# Tuning a nanobody against a PIN domain

The target is a PIN domain-containing protein from Gammaproteobacteria.

Target sequence: MNWFVDTSALVKLYHQEIGTNNFVNSLHQQDNLVITITDISIIECHSALMKRVRIGEMSLKNVREALTLFEQEIEKFHLVEVDVFAKEFAKHLLNKIAHQRNLATLDAMQLATAILSHQTKTIDYFVACDNRLLNFAKQYFKTFNPEIESI

Starting nanobody, numbered sequentially along the chain: QVQLQESGGGLVQAGGSLRLSCAASGSIGSIFTSGWYRQAPGKEREFVATILDNVITNYADSVKGRFTISRDNAKNTVYLQMNSLKPEDTAVYYCAVLLEAPNIPHTLQSYWGQGTQVTVSS

Co-folded model of the target and the binder:
């Protein structure tokens, strides 16, 4: 089982919020699970957790503990680089698909990297909590939104 | 190669307490997450609590404030302290762990215990 995990879902491991229960429960239901993330997901996870400090959902102490744990756990994940080919393909997705519907730059990079990575290692689920991203991702992958379901 | 053994279940009166233990043995890799699940007769298995490493805990709403999950990394043992027990807590309780697979890069393997019965009388 290989999950490509967008940052919108990944942060739920490190901060209890809507979808955390479904995400963690679904982790335990899988045989031979690979969690695939991108190198930009590392930066995004830092940004997303610090946002929770700014909006009062986490203390700075708790975010520092969560980020320390996250940095130690990166070696347990399959880390894929957002390389030149992924960036070129992200431009293609924005030009061909997103001119009529909103797709953010980072979401296009994540989706492009997932599509290219799928060619060498099958992605069984694209895991995210942003419905706009999932609407694009479902054209290529089975999707999992832990805010609304368990698998 | 990996085995999980739950213990600490039993019969208790409402308002009482129990402490469940889950000891992991065998060829144990690094534990990513540990958790407790329960299944009442005629119901689907439901999430109770999880712990990421020994730092970040997560609980089902029905048990928040009454149950506490903890982990002893040195003993490869996860605990569930259950206080203020209710008849609705009556179920078979299962331990689950997600481990790093030995010799398979970036692969996590799920293991489940056989379960321990908890019965809460009125």
């Amino acid at each position: 089982m290989n999950w490509f995990v967008d940052t919108s879902a990944l942060v739920k491991l490190y901060h209890q919020e809507i979808g955390t229960n479904n995400f963690v429960n679904s982790l335990h239901q899988q045989d031979n699970l690979v969690i695939t993330i991108t190198d930009i997901s590392i930066i995004e996870c830092h940004s997303a957790l610090m946002k929770r400090v700014r909006i009062g959902e986490m203390s700075l102490k708790n975010v520092r503990e969560a980020l320390t744990l996250f940095e130690q756990e990166i070696e347990k994940f399959h880390l894929v680089e957002v390389d030149v080919f992924a960036k070129e393909f992200a431009k293609h997705l924005l030009n061909k698909i997103a001119h009529q519907r909103n797709l953010a730059t980072l979401d296009a990079m994540q989706l492009a990297t997932a599509i290219l990575s799928h060619q060498t290692k099958t992605i069984d689920y694209f895991v995210a909590c942003d419905n706009r991203l999932l609407n694009f991702a479902k054209q290529y992958f089975k999707t999992f939104n832990p805010e609304i379901e368990s698998i | 190669q990996v085995q999980l053994q739950e213990s600490g279940g039993g019969l208790v009166q409402a308002g009482g307490s129990l402490r469940l233990s889950c000891a992991a043995s065998g060829s144990i890799g690094s534990i990513f997450t540990s958790g407790w699940y329960r299944q009442a007769p005629g119901k689907e298995r439901e999430f109770v609590a999880t712990i990421l490493d020994n730092v970040i805990t997560n609980y089902a709403d029905s048990v928040k404030g009454r149950f506490t999950i903890s982990r002893d990394n040195a003993k490869n043992t996860v605990y569930l302290q259950m206080n203020s027990l209710k008849p609705e807590d009556t179920a078979v309780y299962y331990c689950a762990v997600l481990l790093e697979a030995p010799n398979i890069p970036h692969t996590l393997q799920s293991y489940w215990g056989q379960g321990t019965q908890v019965t809460v009388s009125s």

All structures and binding changes here are predicted by a model, not measured in the lab.

## CDR1 and CDR3

The first mutant has leucine in place of Phe32 in CDR1 and, in CDR3, leucine in place of Glu100, tryptophan in place of Leu108 and threonine in place of Ser110. It comes out behind in the prediction, so the starting design remains the incumbent, the best so far and the base for the next mutant.

Phe32 lies against the target's Leu13, Ile35, Glu73 and Phe77, whereas leucine keeps only Glu73. Trp108 adds a backbone hydrogen bond to target Asn32. The lost packing may outweigh that gain, but no single mutation can be blamed.

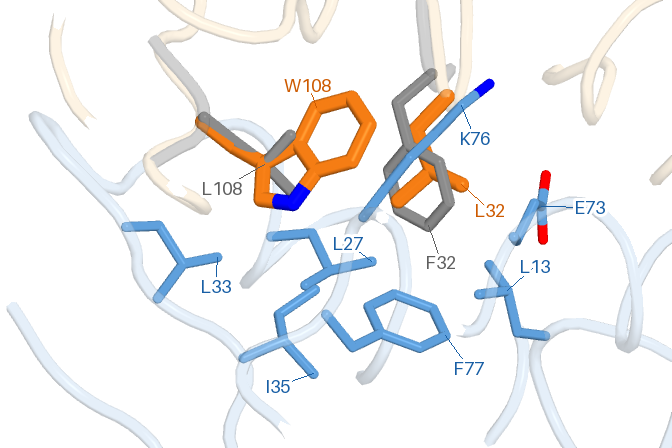
Tryptophan in place of Leu108 and leucine in place of Phe32 (old side chains gray, new orange), with target Leu13, Leu33, Ile35 and Glu73 (blue). Throughout, dashed lines are the polar contacts of just the one model drawn; only those that persist from model to model count as bonds in the text.

Serine in place of Phe32, on its own, is heavily disfavored by the calculation. The model cannot place this nanobody reliably, which suggests that the aromatic ring is an anchor a small polar side chain cannot replace.

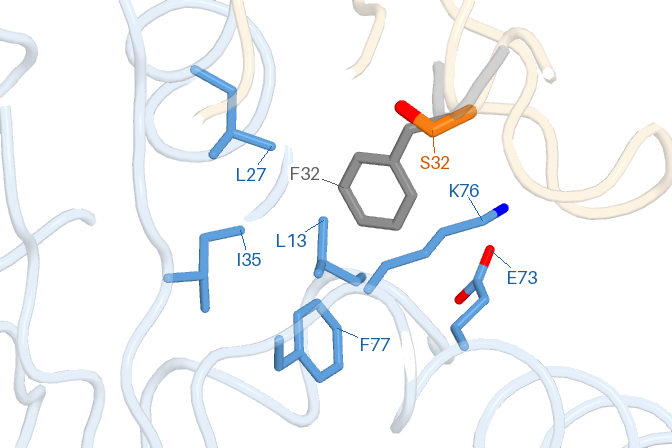
Serine in place of Phe32, overlaid on the incumbent's pose, with target Leu13, Ile35, Glu73 and Phe77.

## CDR2 and the neighboring loops

Next come arginine in place of Ser30 (CDR1), phenylalanine in place of Asn58 (CDR2), threonine in place of Ala96 and lysine in place of Thr107 (both CDR3). Predicted affinity decreases.

Arg30 forms a salt bridge with target Glu75 but also approaches the like-charged Lys76. Phe58 keeps asparagine's contacts with target Gln16 and Thr20 and spreads onto Leu13, His15 and Val24, while the CDR3 positions keep their partners. Repulsion may contribute, though the mutations are not separated.

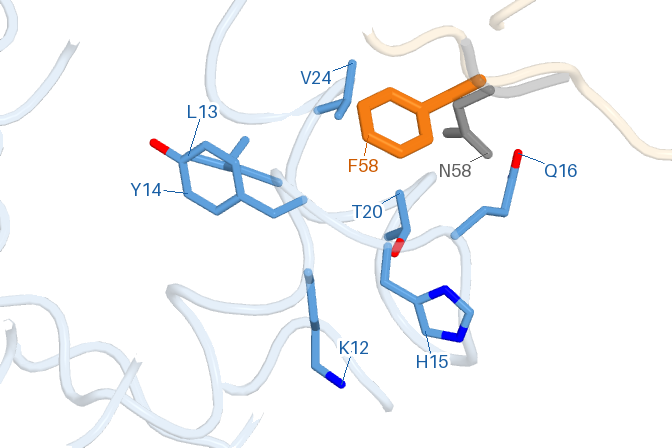
Phenylalanine in place of Asn58, with target Leu13, His15, Gln16, Thr20 and Val24.

With glutamate in place of Thr50 in CDR2, the nanobody is less likely to bind, by the model. Threonine rests on target Val24, while glutamate meets Phe85 in a different binding pose. A charge is probably hard to accommodate against the nonpolar valine.

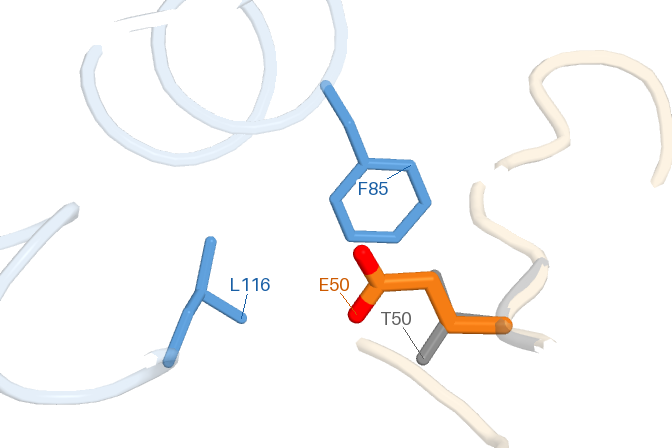
Glutamate in place of Thr50, with the old binder overlaid on the new pose near target Phe85 and Leu116.

Serine in place of Thr33, in CDR1, comes out ahead in the prediction and becomes the incumbent. Both residues hydrogen-bond to target His28, so the contacts do not explain why shedding a methyl group helps.

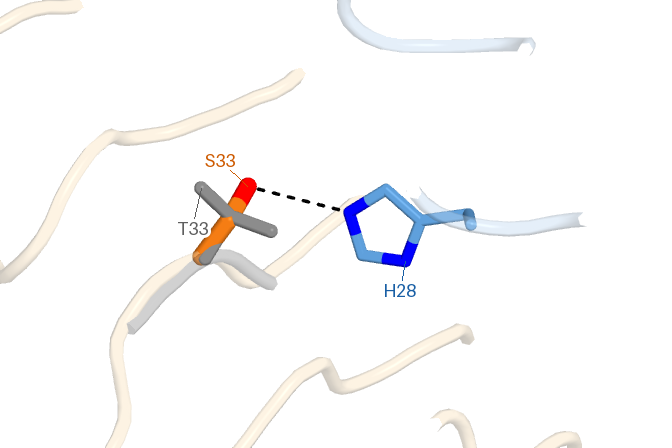
Serine in place of Thr33, with target His28.

Tyrosine in place of Leu52, in CDR2, is expected to give a weaker binder. Leucine touches the target's Leu13, Tyr14 and Leu69. Tyrosine hydrogen-bonds to Tyr14 and reaches Glu73 but leaves both leucines, and the nanobody's Tyr59 loses its backbone hydrogen bond to target Gln16. The new polar contact seems a poor trade.

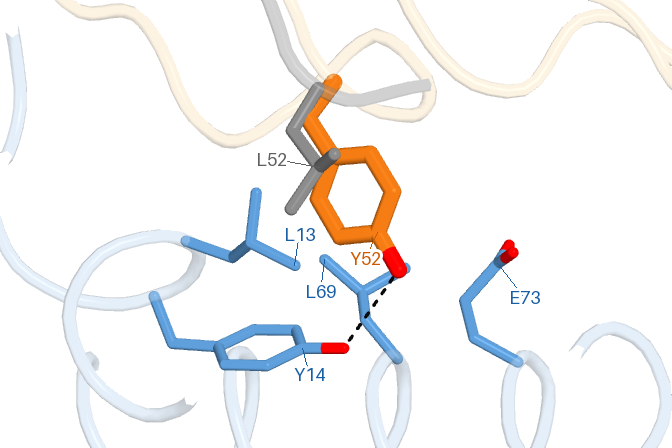
Tyrosine in place of Leu52, with target Leu13, Tyr14, Leu69 and Glu73.

## Around target Lys76 and Phe77

With leucine in place of Glu100, now alone, predicted affinity increases, and this CDR3 mutation is carried forward. Both side chains lie against target Lys76, but glutamate forms no salt bridge with it. Leucine may better suit the lysine's hydrocarbon stem. The nanobody's Leu108 also gains packing against target Leu33.

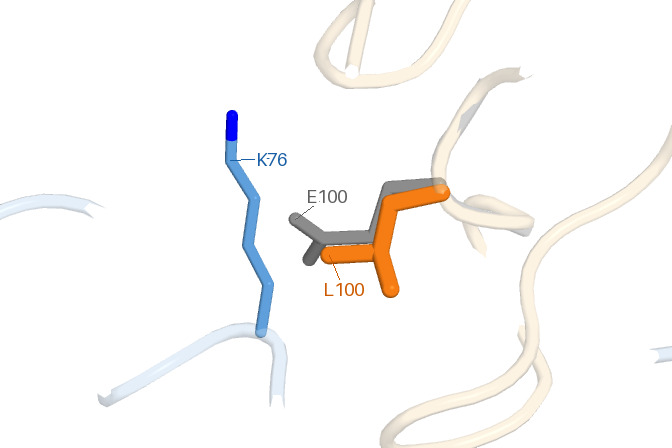
Leucine in place of Glu100, with target Lys76.

The calculation disfavors tyrosine in place of Phe32. The ring still meets target Glu73 and Phe77 but loses Leu13 and Ile35, and the nanobody's Leu52 and Leu100 lose contacts too. The added hydroxyl appears to fit badly in this largely nonpolar patch.

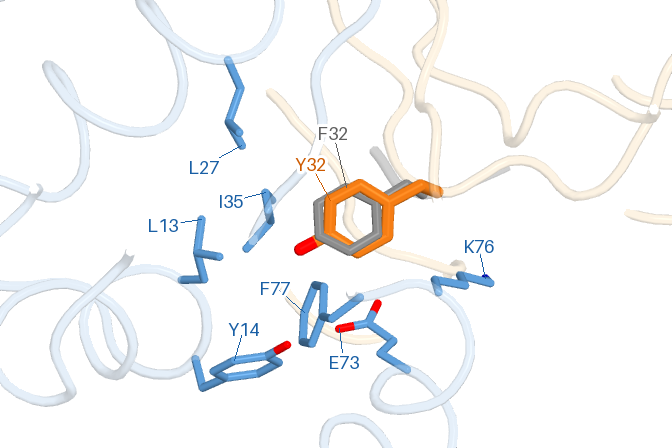
Tyrosine in place of Phe32, with target Leu13, Ile35, Glu73 and Phe77.

## CDR3 along target Leu27 to Asn32

Arginine in place of Leu98 falls far behind in the prediction. It keeps leucine's contact with target Leu27 and adds hydrogen bonds to the backbone of Leu27 and Gln30. However, the nanobody's Tyr37, Leu52 and Tyr59 each lose a contact, so fitting the long, charged side chain may disturb the wider interface.

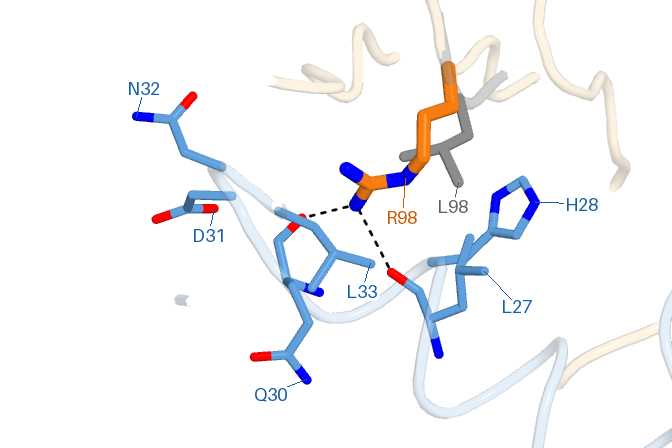
Arginine in place of Leu98, with target Leu27, His28 and Gln30.

Valine in place of Thr107 leaves predicted affinity about the same, and the incumbent stays. These similarly shaped residues both rest against target Asn32, suggesting that threonine's hydroxyl matters little.

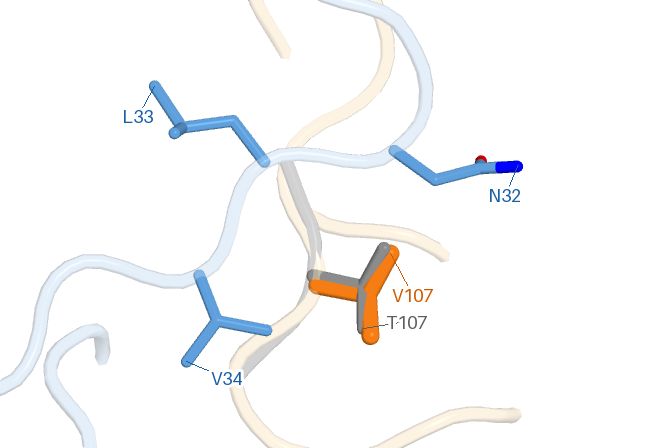
Valine in place of Thr107, with target Asn32, Leu33 and Val34.

Valine in place of Leu98 comes out roughly level in the prediction and is not kept. It holds on to target Leu27 and adds His28, while the nanobody's Phe32 trades target Ile35 for Leu27. A smaller aliphatic side chain seems sufficient here.

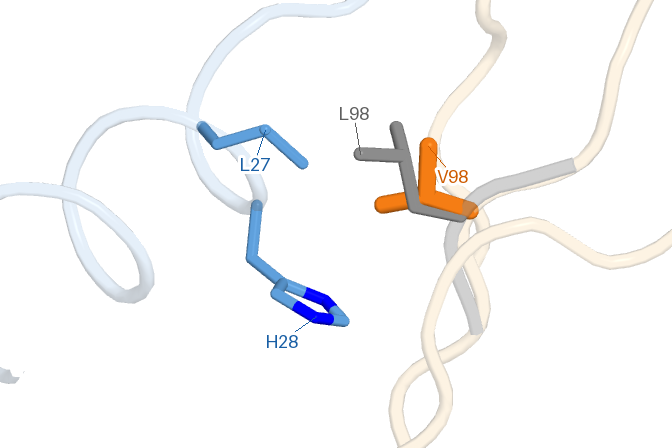
Valine in place of Leu98, with target Leu27 and His28.

## The loops facing target His28, Leu69 and Lys76

The next mutant combines threonine in place of Ser33, asparagine in place of Asp53, methionine in place of Leu99 and threonine in place of Ser110. It is expected to be a weaker binder.

Positions 33 and 110 still hydrogen-bond to target His28, position 53 still touches target Leu69, and position 99 has no consistent partner. The nanobody's Tyr59 and Trp112 lose hydrogen bonds, however. Undoing the favorable Ser33 mutation plausibly explains part of the decline.

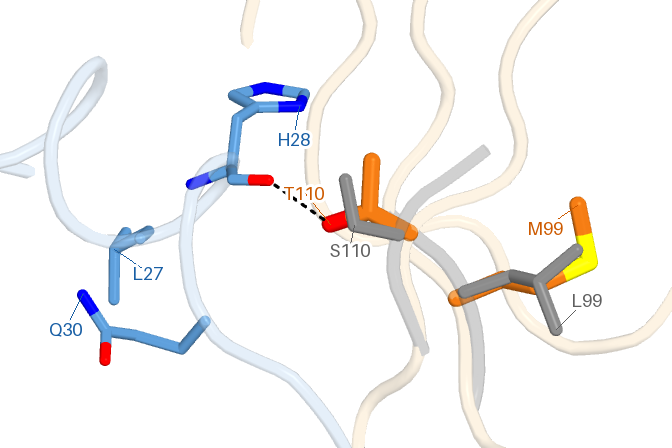
Threonine in place of Ser110 and methionine in place of Leu99, with target Leu27, His28 and Gln30.

Aspartate in place of Leu100 lowers predicted affinity. It still touches target Lys76, without a salt bridge, and the nanobody's Leu108 loses its packing against target Leu33 and Ile35. Both acidic residues now trail leucine, supporting the idea that this contact rewards nonpolar surface.

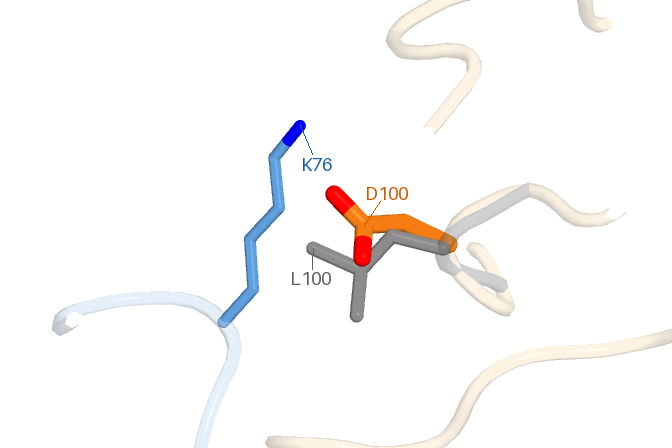
Aspartate in place of Leu100, with target Lys76.

Tyrosine in place of Phe32, asparagine in place of Ser33, glycine in place of Ile56 and tyrosine in place of Leu98 together make the nanobody far less likely to bind, by the model. No dependable pose emerges. Tyr32 is already disfavored alone, and glycine removes a CDR2 side chain that covers target Tyr14, Ala66 and Leu69, so several losses may add up.

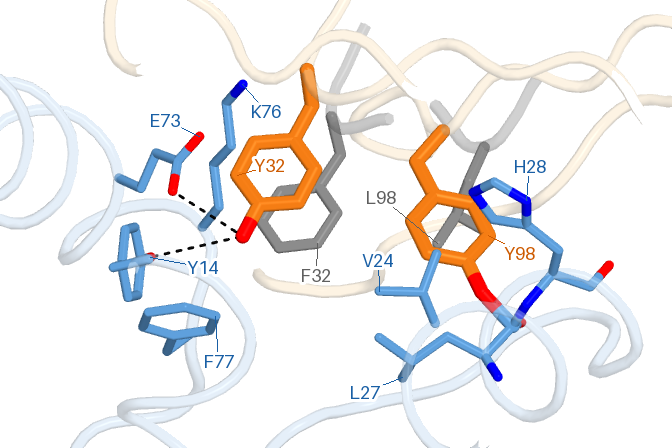
Tyrosines in place of Phe32 and Leu98, with target Leu27, His28, Glu73 and Phe77.

## CDR2 and the target strand at Leu33

Another mutant carries methionine in place of Ser34 (CDR1), serine in place of Asp53 and glycine in place of Val55 (both CDR2), and phenylalanine in place of Leu108 (CDR3). It is favored by the calculation and becomes the incumbent.

Phe108 preserves leucine's backbone hydrogen bond to target Leu33 and its packing against Leu33 and Ile35. It also reaches target Phe77, as the nanobody's Phe32 gives up Ile35 and Phe77. The other new residues make little or no contact, and position 53 leaves target Leu69, but the neighboring Asn54 gains a hydrogen bond to the backbone of target Leu13. The larger ring or a resettled CDR2 could be responsible; the credit belongs to the set.

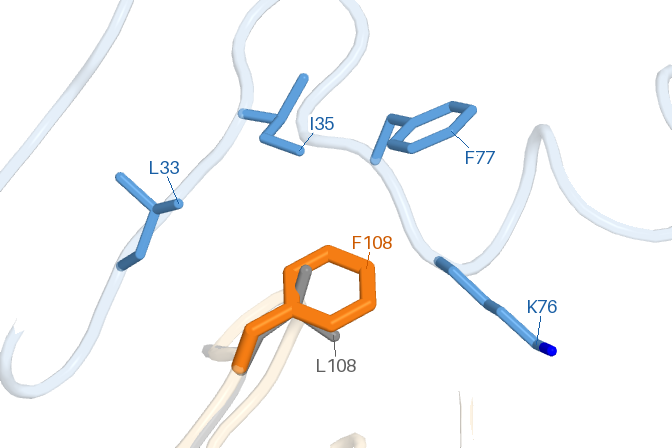
Phenylalanine in place of Leu108, with target Leu33, Ile35, Lys76 and Phe77.

## Beside target His28 and Lys76

With asparagine in place of Val97 in CDR3, predicted affinity decreases sharply. Either residue only grazes target His28, though the nanobody's Ser110 loses a hydrogen bond to the backbone of target Leu27. Valine may support the loop's shape in a way a polar residue cannot.

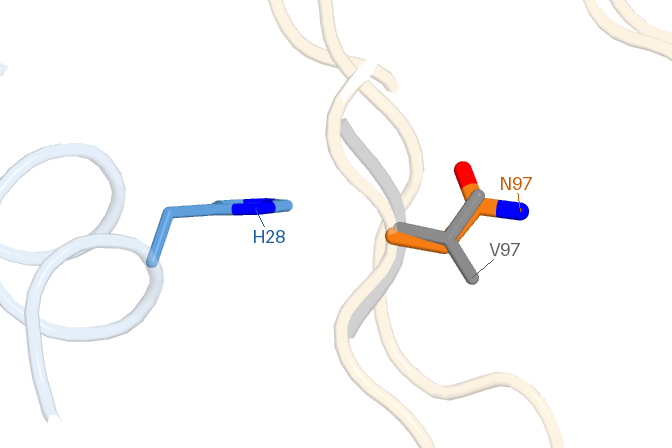
Asparagine in place of Val97, with target His28.

Leucine in place of Val97 comes out behind in the prediction, though less severely than asparagine. Its equally faint contact with target His28 offers no explanation. Perhaps both valine's nonpolar character and its compact, branched shape matter.

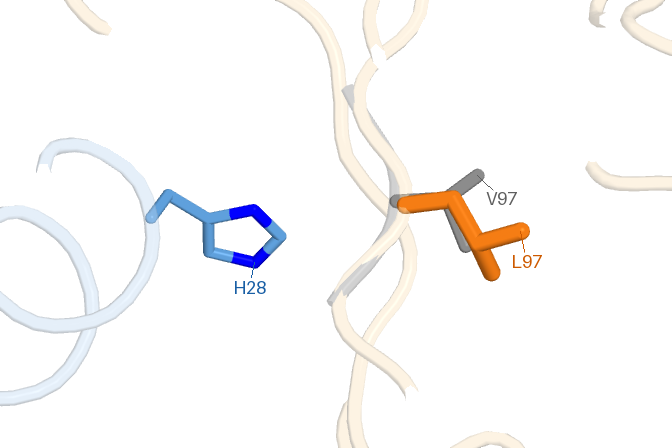
Leucine in place of Val97, with target His28.

Asparagine in place of Ser30, in CDR1, makes little difference to the prediction, so the incumbent stands. Serine's hydrogen bond to target Lys76 gives way to a glancing contact, suggesting that this bond is dispensable.

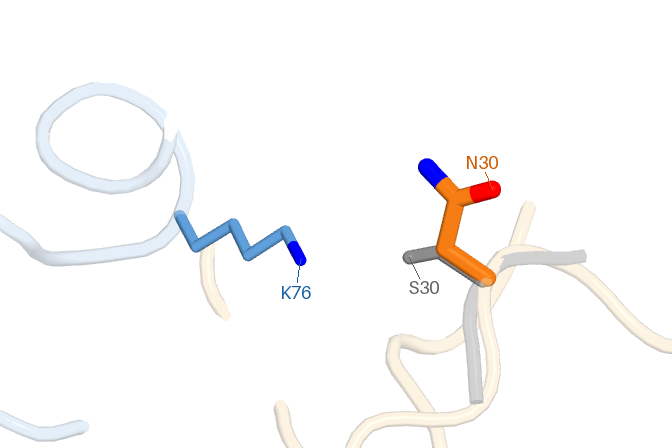
Asparagine in place of Ser30, with target Lys76.

## The whole interface

The best design carries Ser33, Met34, Ser53, Gly55, Leu100 and Phe108. It comes out far ahead of the starting nanobody in the prediction, with a confidently modelled interface.

Final sequence: QVQLQESGGGLVQAGGSLRLSCAASGSIGSIFSMGWYRQAPGKEREFVATILSNGITNYADSVKGRFTISRDNAKNTVYLQMNSLKPEDTAVYYCAVLLLAPNIPHTFQSYWGQGTQVTVSS

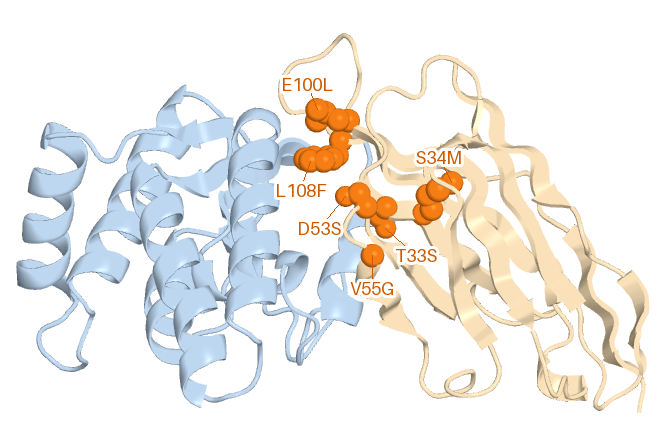
The final complex, with the target pale blue, the nanobody pale orange and side chains that differ from the start as orange spheres.

The predictions favor a binder that covers this target's nonpolar surface with well-fitted hydrophobic side chains: Phe32 and Leu52 on target Leu13, leucine or valine at position 98 on target Leu27, and Leu100 along target Lys76. Phe108, favored as part of a group, lies across target Leu33, Ile35 and Phe77 while pairing with the strand's backbone.

Around that packing, the favored design uses polar residues. Ser33, preferred over threonine, hydrogen-bonds to target His28, while the nanobody's His106 and Ser110 bond to the target's backbone. Binder positions 30 and 107 tolerate the conservative swaps tried, but Val97 is best kept despite its minimal contact.

The calculations disfavor serine or tyrosine at binder position 32, tyrosine at 52, glutamate at 50, arginine at 98 and acidic residues at 100. On this surface, an extra hydrogen bond or a nearby opposite charge is not predicted to make up for disturbed nonpolar packing.